The target is a DUF2795 domain-containing protein from Pseudonocardia sp.: MDQLTHVLAGMPYPAAFWQVIAWADYNGVDSQLREIMRKLPAKTYLSLRDVAVSLERCQLPPNSGNGSAGRPPRPA

The starting binder is an antibody Fv: VH: EVQLVESGGGLVQPGGSLRLSCAASGFTFSSYAIHWVRQAPGKGLEWVAYIDLNIGLKSYADSVKGRFTISADTSKNTAYLQMNSLRAEDTAVYYCARGGNTPNPELAYWGQGTLVTVSS VL: DIQMTQSPSSLSASVGDRVTITCRASQSNDDFFAWYQQKPGKAPKLLIYSATTLQSGVPSRFSGSRSGTDFTLTISSLQPEDFATYYCQQEDPLLFTFGQGTKVEIK

Predicted complex (target, then binder):
């Protein structure tokens, strides 16, 4: 998340998924974060927090247990 | 209703310069990327450059870096391609194209093209 | 750097045939991949984006698929209006690369 904040620093919002990835690539995002970012939903992002929350949800295991049952993935 | 109209093509000598224009209408110009794609006579498509007006990024193909500059004037809804140090291999029809309104960078809308001929 | 190998360079087929065009990307695993159709004297037309998603207004006989770095455009039943040249494109956010094209001729 600190890496995400650094890579996306100064990006204007709203920004489409493709624009988020283009900004990250332009600013030299490392390959590990880039692979995680490719899993982001295909939507328009309203803020850095929106990207960060969506990225955290992409890293959660599906059907991971009782604590996660009430938090379905958002559609694209 | 989305329209892109290229202009400014013509005949130039090698080493010369030319500025192409892409006049846009029917969409919020500052929210999208505008691309230039060229096609030499009888040949395939070659991507040249884009300017993303929403996030303020530009990118160029290696074949044109240092010679071509993409820009835009949002008050005129127009993108430009300044072409300097032109070579015979730059002879082509130049299209401008807009990325779609989806999150991917597909080129859903194209202009009619403008011909640039670089010849002695 | 990314290179696209599109094959075949040309083909002839009859109305009703199944036609397959392939592009191989040298390095990318992204789904940022598109297919375009171009008729003589016209600008290209987007057919498929995100490797497999059909653009609005494109007939359902067109489809896209991916296996690793191999991307395929299929026309399930060729129609007379499908005479055209087809291009693949890798949509890397900083570098767009087109394949060399496949000319489809109707017998």
């Amino acid at each position: 998340m600190d890496q995400l904040t650094h890579v996306l620093a100064g990006m204007p919002y709203p920004a489409a998924f493709w624009q988020v990835i283009a900004w990250a690539d332009y600013n030299g995002v490392d390959s590990q974060l880039r692979e995680i970012m490719r899993k982001l939903p295909a939507k328009t992002y309203l803020s850095l927090r929106d990207v960060a929350v969506s990225l955290e949800r992409c890293q959660l295991p599906p059907n991971s247990g009782n604590g996660s049952a009430g938090r379905p993935p958002r559609p694209a | 209703e989305v329209q892109l109209v290229e202009s400014g093509g013509g005949l130039v000598q090698p080493g010369g310069s030319l500025r192409l224009s892409c006049a846009a209408s029917g969409f919020t110009f500052s929210s999208y990327a505008i691309h230039w794609v060229r096609q030499a006579p009888g040949k395939g498509l070659e991507w040249v450059a884009y300017i993303d007006l929403n996030i303020g990024l530009k990118s160029y193909a290696d074949s044109v870096k240092g010679r071509f500059t993409i820009s835009a004037d949002t008050s005129k809804n127009t993108a430009y391609l300044q072409m300097n140090s032109l070579r015979a291999e730059d002879t082509a029809v130049y299209y401008c194209a807009r990325g779609g309104n989806t999150p991917n960078p597909e080129l859903a809308y194209w202009g009619q093209g403008t011909l640039v001929t670089v010849s002695s | 750097d990314i290179q696209m190998t599109q094959s075949p360079s040309s083909l002839s087929a009859s109305v009703g045939d199944r036609v397959t065009i392939t592009c191989r990307a040298s390095q990318s695993n992204d789904d940022f991949f598109a297919w375009y159709q171009q008729k003589p004297g016209k600008a290209p037309k987007l057919l498929i984006y995100s490797a497999t998603t059909l653009q609005s207004g494109v007939p359902s006989r067109f489809s896209g698929s991916r296996s690793g770095t191999d991307f395929t455009l299929t026309i399930s039943s060729l129609q007379p209006e499908d005479f055209a040249t087809y291009y693949c494109q890798q949509e890397d956010p900083l570098l767009f690369t087109f394949g060399q094209g496949t000319k489809v001729e109707i017998k």

The site centres on a helical stretch of the target from Phe17 to Tyr26, joined by helical Arg34 and Arg38 and by loops around Pro12 and Ala42. Binder residues are always labelled heavy or light, and numbering runs sequentially along each chain. All structures and outcomes here are computed predictions, with no experiment behind them. Each step modifies the incumbent, the best design so far.

## Step 1: heavy 57

Grafting heavy leucine 57 to alanine onto the starting design greatly loosens its predicted grip. This CDR-H2 leucine lies against target Ala22, Trp23 and Tyr26, whereas the variant cannot be placed with confidence. A methyl group is probably too short to cover that hydrophobic patch.

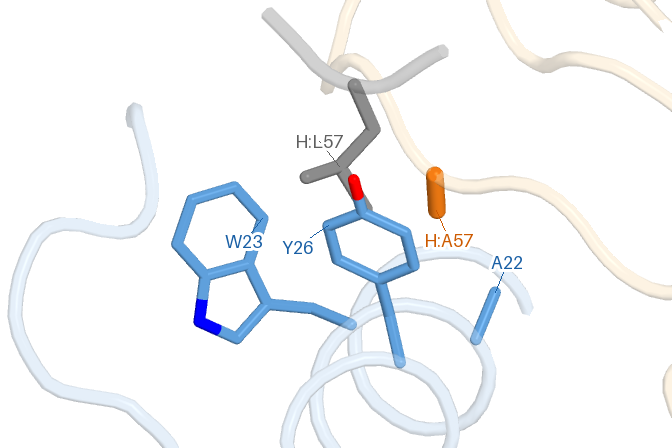
Heavy leucine 57 (gray) to alanine (orange), with target Ala22, Trp23 and Tyr26 in blue. Throughout, dashed lines are the polar contacts of just the one model drawn; the discussion ignores those that don't recur across predictions.

## Step 2: light 52

For light threonine 52 to serine, the predicted verdict is neutral. Neither side chain makes lasting contact with the target from this CDR-L2 position, and the threonine stays.

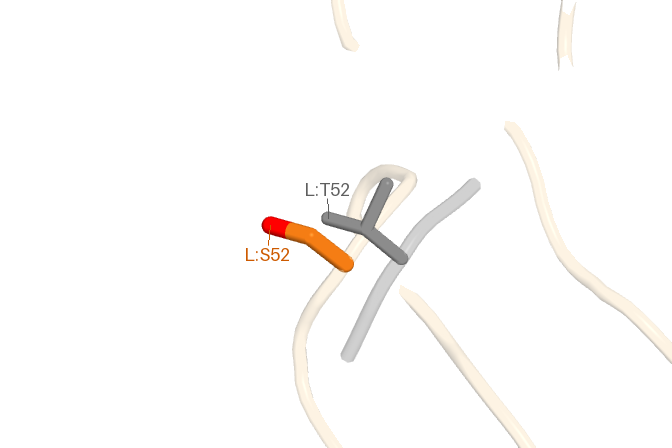
Light threonine 52 to serine, with no target residue near enough to draw.

## Step 3: heavy 52

Heavy aspartate 52 to serine is a large loss for predicted binding. The CDR-H2 aspartate rests against target Gln19 and hydrogen-bonds to it; with serine, no reliable pose emerges. A carboxylate is a good partner for a glutamine amide, and the starting interface, at least, seems to depend on that pairing.

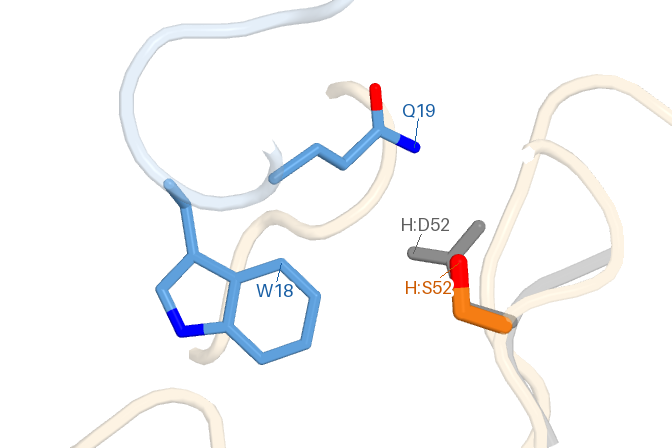
Heavy aspartate 52 to serine, overlaid on the earlier pose beside target Trp18 and Gln19.

## Step 4: heavy 104 and light 95

With heavy asparagine 104 to aspartate and light leucine 95 to lysine, modelled binding heads steeply downward. The CDR-H3 asparagine only grazes target Trp18, and the CDR-L3 leucine has no stable target contact, yet the variant finds no convincing placement. The contacts do not explain this, and either new charge could be responsible.

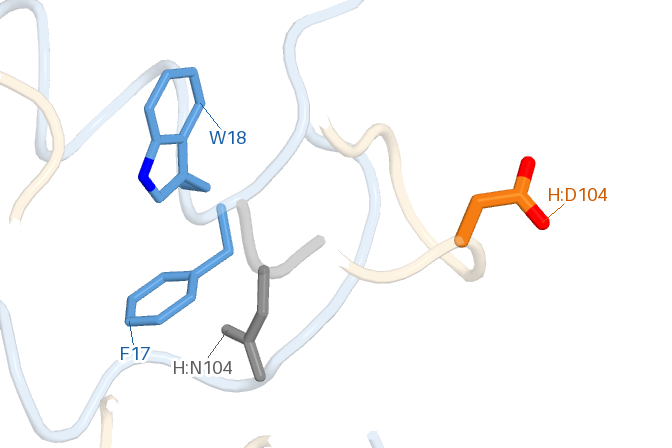
Heavy asparagine 104 to aspartate, overlaid on the earlier pose beside target Phe17 and Trp18.

## Step 5: heavy 99 and light 29

The pair heavy glycine 99 to asparagine and light asparagine 29 to threonine is predicted to outperform the incumbent, and both swaps carry forward. In CDR-H3, the new asparagine reaches target Trp18, where glycine had no lasting contact. In CDR-L1, a backbone hydrogen bond to target Arg38 dwindles to a slight touch.

The pose also shifts. Heavy Pro103 gains a backbone hydrogen bond to target Trp18 and contact with Lys43, and heavy Pro105 meets target Phe17. Meanwhile heavy Asn54 stops packing against target Gln19, and light Leu94 leaves target Tyr26. A closer CDR-H3 fit is a plausible cause, but neither swap can take sole credit.

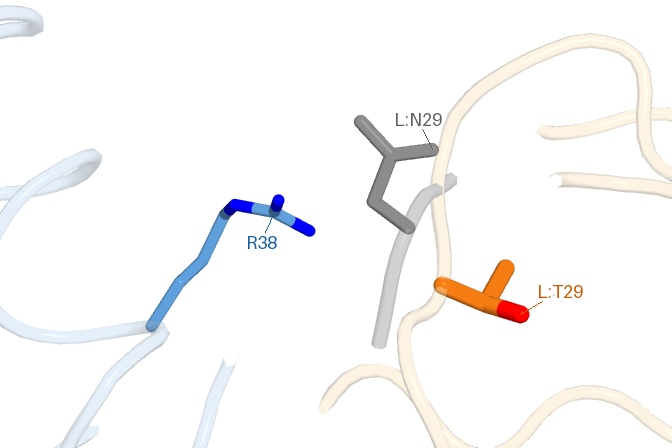
Light asparagine 29 to threonine near target Arg38, with the old binder overlaid on the new pose.

## Step 6: light 29

Grafting light threonine 29 to serine onto the incumbent leaves its predicted grip about the same. The threonine's glancing contact with target Arg38 disappears, apparently at little cost. The threonine is retained.

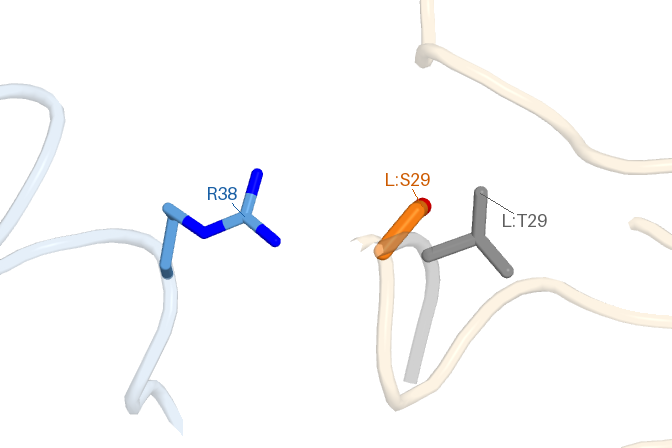
Light threonine 29 to serine, with target Arg38.

## Step 7: heavy 102

For heavy threonine 102 to isoleucine, the computed verdict is neutral. Either CDR-H3 side chain merely brushes target Ala16 and Thr44, so the extra hydrophobic surface probably goes unburied. A salt bridge appears between light Asp31 and target Arg74, but the incumbent stands.

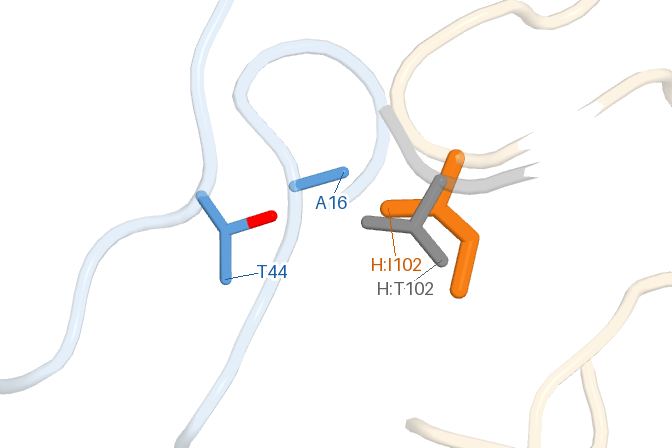
Heavy threonine 102 to isoleucine, with target Ala16 and Thr44.

## Step 8: light 30

Light aspartate 30 to threonine is a loss for predicted binding. The CDR-L1 aspartate forms a salt bridge with target Arg38, while threonine holds no steady contact. Heavy Pro105 also comes away from target Phe17. It is tempting to blame the missing charge, but a single replacement cannot establish that.

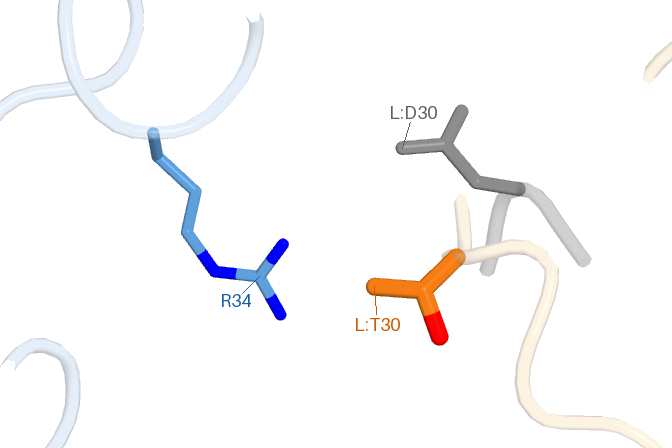
Light aspartate 30 to threonine near target Arg34, with the old binder overlaid on the new pose.

## Step 9: light 30 again

With light aspartate 30 to isoleucine, modelled binding moves upward, and this becomes the incumbent. Isoleucine likewise gives up the bridge to target Arg38 and makes no lasting contact itself, so that bridge is dispensable.

The gains lie elsewhere: light Asp31 pairs with target Arg34, light Phe32 reaches target Trp18, and light Leu94 returns to target Tyr26. Against that, heavy Pro103 and Pro105 lose target Phe17, and heavy Pro103 loses a backbone hydrogen bond to target Trp18. Isoleucine may settle CDR-L1 in a way threonine does not, presenting its neighbours better.

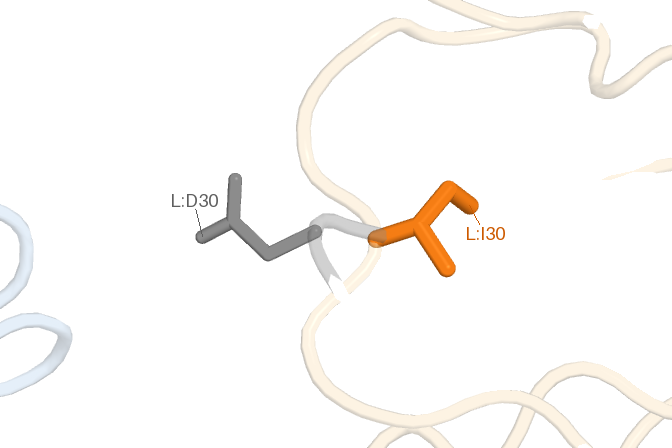
Light aspartate 30 to isoleucine, with the old binder overlaid on the new pose and no target residue in drawing range.

## Step 10: heavy 33

Heavy alanine 33 to tryptophan is predicted to underperform the incumbent by a wide margin. The CDR-H1 alanine already sits against target Trp18; the indole touches Gln19 too, and the pose moves. Light Pro93 and Phe96 pick up target Trp18, and light Asp92 bridges to target Arg34. However, heavy Asn54 loses its hydrogen bond to target Gln19, and heavy Pro103 leaves target Lys43. The bulk probably levers the heavy chain out of position.

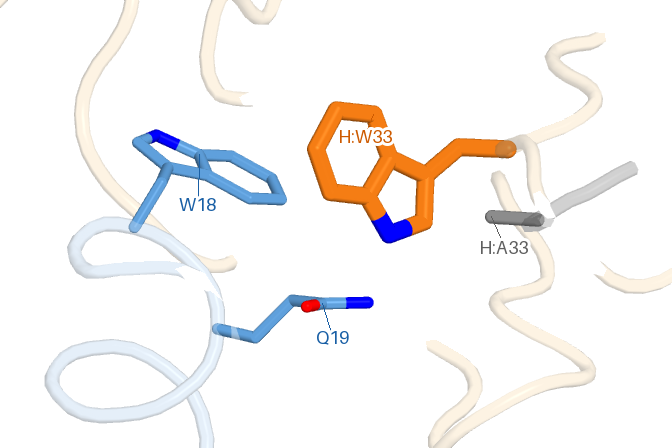
Heavy alanine 33 to tryptophan, with target Trp18 and Gln19.

## Step 11: heavy 104

Grafting heavy asparagine 104 to tyrosine onto the incumbent improves its predicted grip, and the swap is kept. The asparagine only skims target Phe17, Trp18 and Ala42, whereas the tyrosine settles onto Ala42. Heavy Asn99 also packs against target Trp18 again. A broad ring suits the small, apolar alanine side chain, and may steady the rest of CDR-H3.

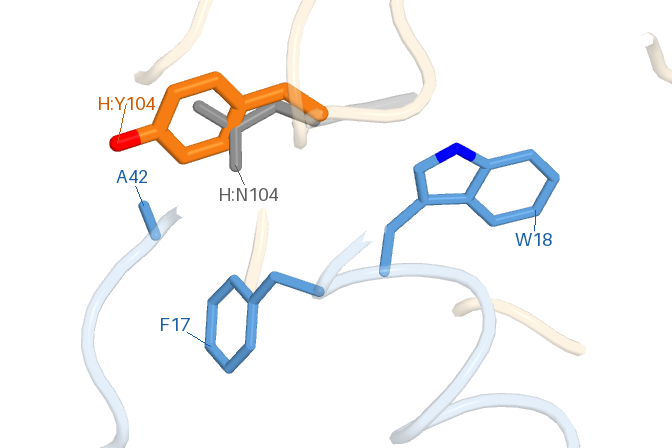
Heavy asparagine 104 to tyrosine, with target Phe17, Trp18 and Ala42.

## Step 12: light 32

For light phenylalanine 32 to lysine, the predicted verdict is strongly unfavorable. The CDR-L1 ring lies against target Phe17 and Trp18, while lysine keeps only Phe17. Light Asp92 replaces light Asp31 as the partner of target Arg34, and light Leu94 loses target Tyr26. Heavy Pro103 trades its main-chain pairing with target Trp18 for a different hydrogen bond, and heavy Pro105 gains target Phe17. A flexible, charged chain seems a poor substitute for a ring on this aromatic surface.

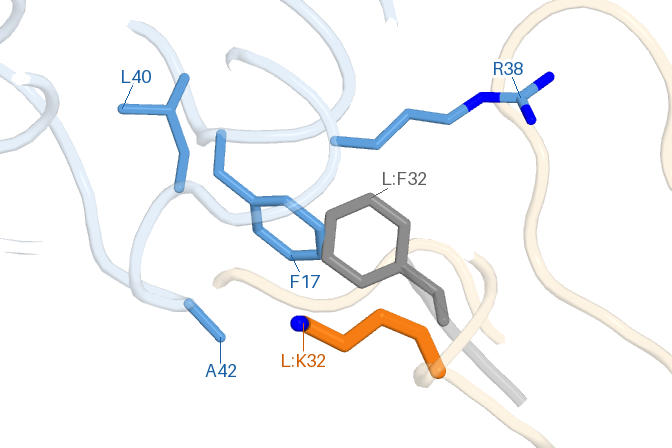
Light phenylalanine 32 to lysine near target Phe17, Arg38, Leu40 and Ala42, with the old binder overlaid on the new pose.

## Step 13: heavy 105

Heavy proline 105 to methionine is a large loss for computed binding. Both residues contact target Trp18, but with methionine heavy Asn99 loses that tryptophan, and light Arg66 in the framework approaches the like-charged target Arg38. Proline's constrained backbone probably helps hold CDR-H3 in shape.

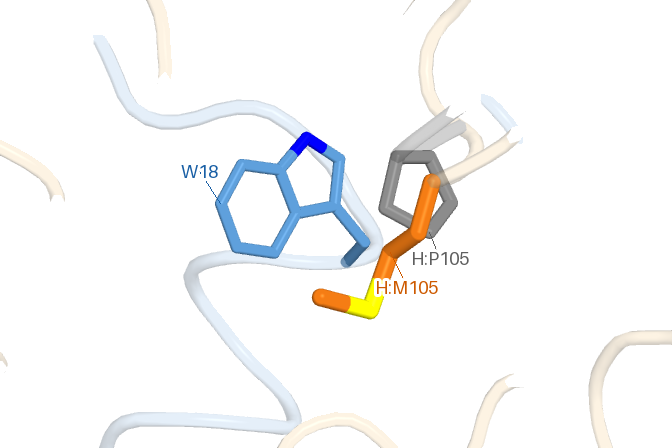
Heavy proline 105 to methionine, with target Trp18.

## Step 14: light 52 again

With light threonine 52 to serine on the present incumbent, modelled binding shows no real movement. Neither residue engages the target, and the swap is left out.

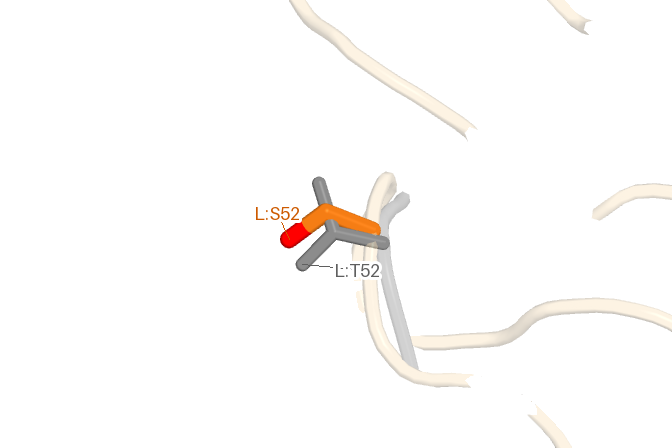
Light threonine 52 to serine, with no target residue close enough to show.

## Step 15: heavy 52 and light 52

Heavy aspartate 52 to serine plus light threonine 52 to serine roughly matches the incumbent in predicted binding, and neither is adopted. The light position remains out of contact. The heavy serine gives up the hydrogen bond to target Gln19 and only grazes it and Trp18. Heavy Leu57 also loses target Trp23, and heavy Asn99 loses target Trp18. The contacts do not explain why this is so much milder than step 3; perhaps the swaps kept since then make the interface more tolerant.

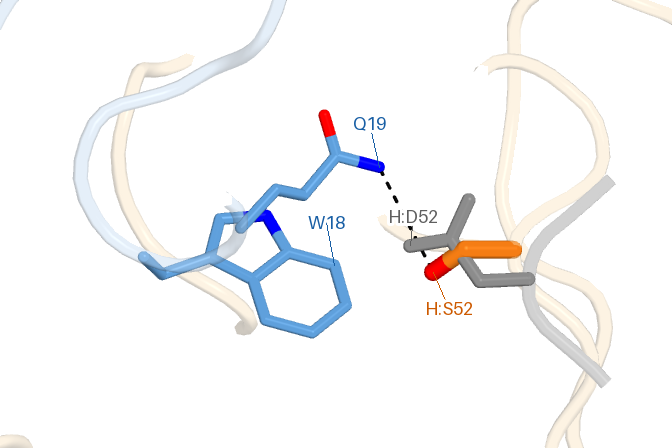
Heavy aspartate 52 to serine, with target Trp18 and Gln19.

## Step 16: light 33 and 92

Grafting light phenylalanine 33 to leucine and light aspartate 92 to lysine onto the incumbent leaves its predicted grip essentially unchanged, so neither is kept. Light position 33 has no steady target contact either way. In CDR-L3, lysine removes an acid from beside target Asp25 and just brushes Arg34. Light Asp31 now approaches target Asp25, though, so the repulsion may simply have moved.

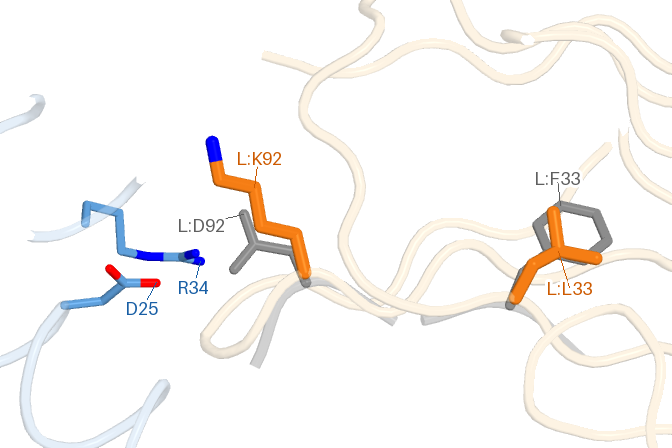
Light aspartate 92 to lysine and light phenylalanine 33 to leucine, with target Asp25 and Arg34.

## The resulting design

The best design comes from step 11 and carries heavy Asn99 and Tyr104 with light Thr29 and Ile30. It is predicted to bind far better than the start, through a confidently modelled interface.

Its sequence is: VH: EVQLVESGGGLVQPGGSLRLSCAASGFTFSSYAIHWVRQAPGKGLEWVAYIDLNIGLKSYADSVKGRFTISADTSKNTAYLQMNSLRAEDTAVYYCARNGNTPYPELAYWGQGTLVTVSS VL: DIQMTQSPSSLSASVGDRVTITCRASQSTIDFFAWYQQKPGKAPKLLIYSATTLQSGVPSRFSGSRSGTDFTLTISSLQPEDFATYYCQQEDPLLFTFGQGTKVEIK

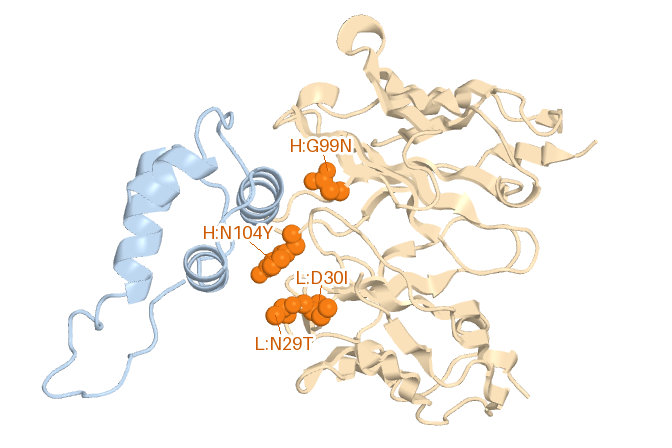
The final complex, with the target pale blue, the binder pale orange and side chains that differ from the start as orange spheres.

The predictions favor a close fit around target Trp18: a small residue at heavy 33, proline at heavy 105 and an aromatic ring at light 32. Heavy Asn99 joins them, though its contribution is never isolated. Heavy Pro103 pairs with the target Trp18 backbone and, with heavy Tyr104, covers target Ala42.

Along the helix, they favor sizeable hydrophobic side chains, notably heavy Leu57 against target Ala22, Trp23 and Tyr26, flanked by heavy Ile55 and light Pro93 and Leu94. Target Gln19 takes polar partners in heavy Asp52 and Asn54, although the need for that aspartate depends on context. Light Asp31 supplies the acid for target Arg34 and Arg38, while light 30 does better as isoleucine than as aspartate or threonine.

The changes to avoid, on these predictions, are bulk at heavy 33, truncation at heavy 57, lysine at light 32, a flexible replacement for heavy Pro105, and heavy Asp104 combined with light Lys95.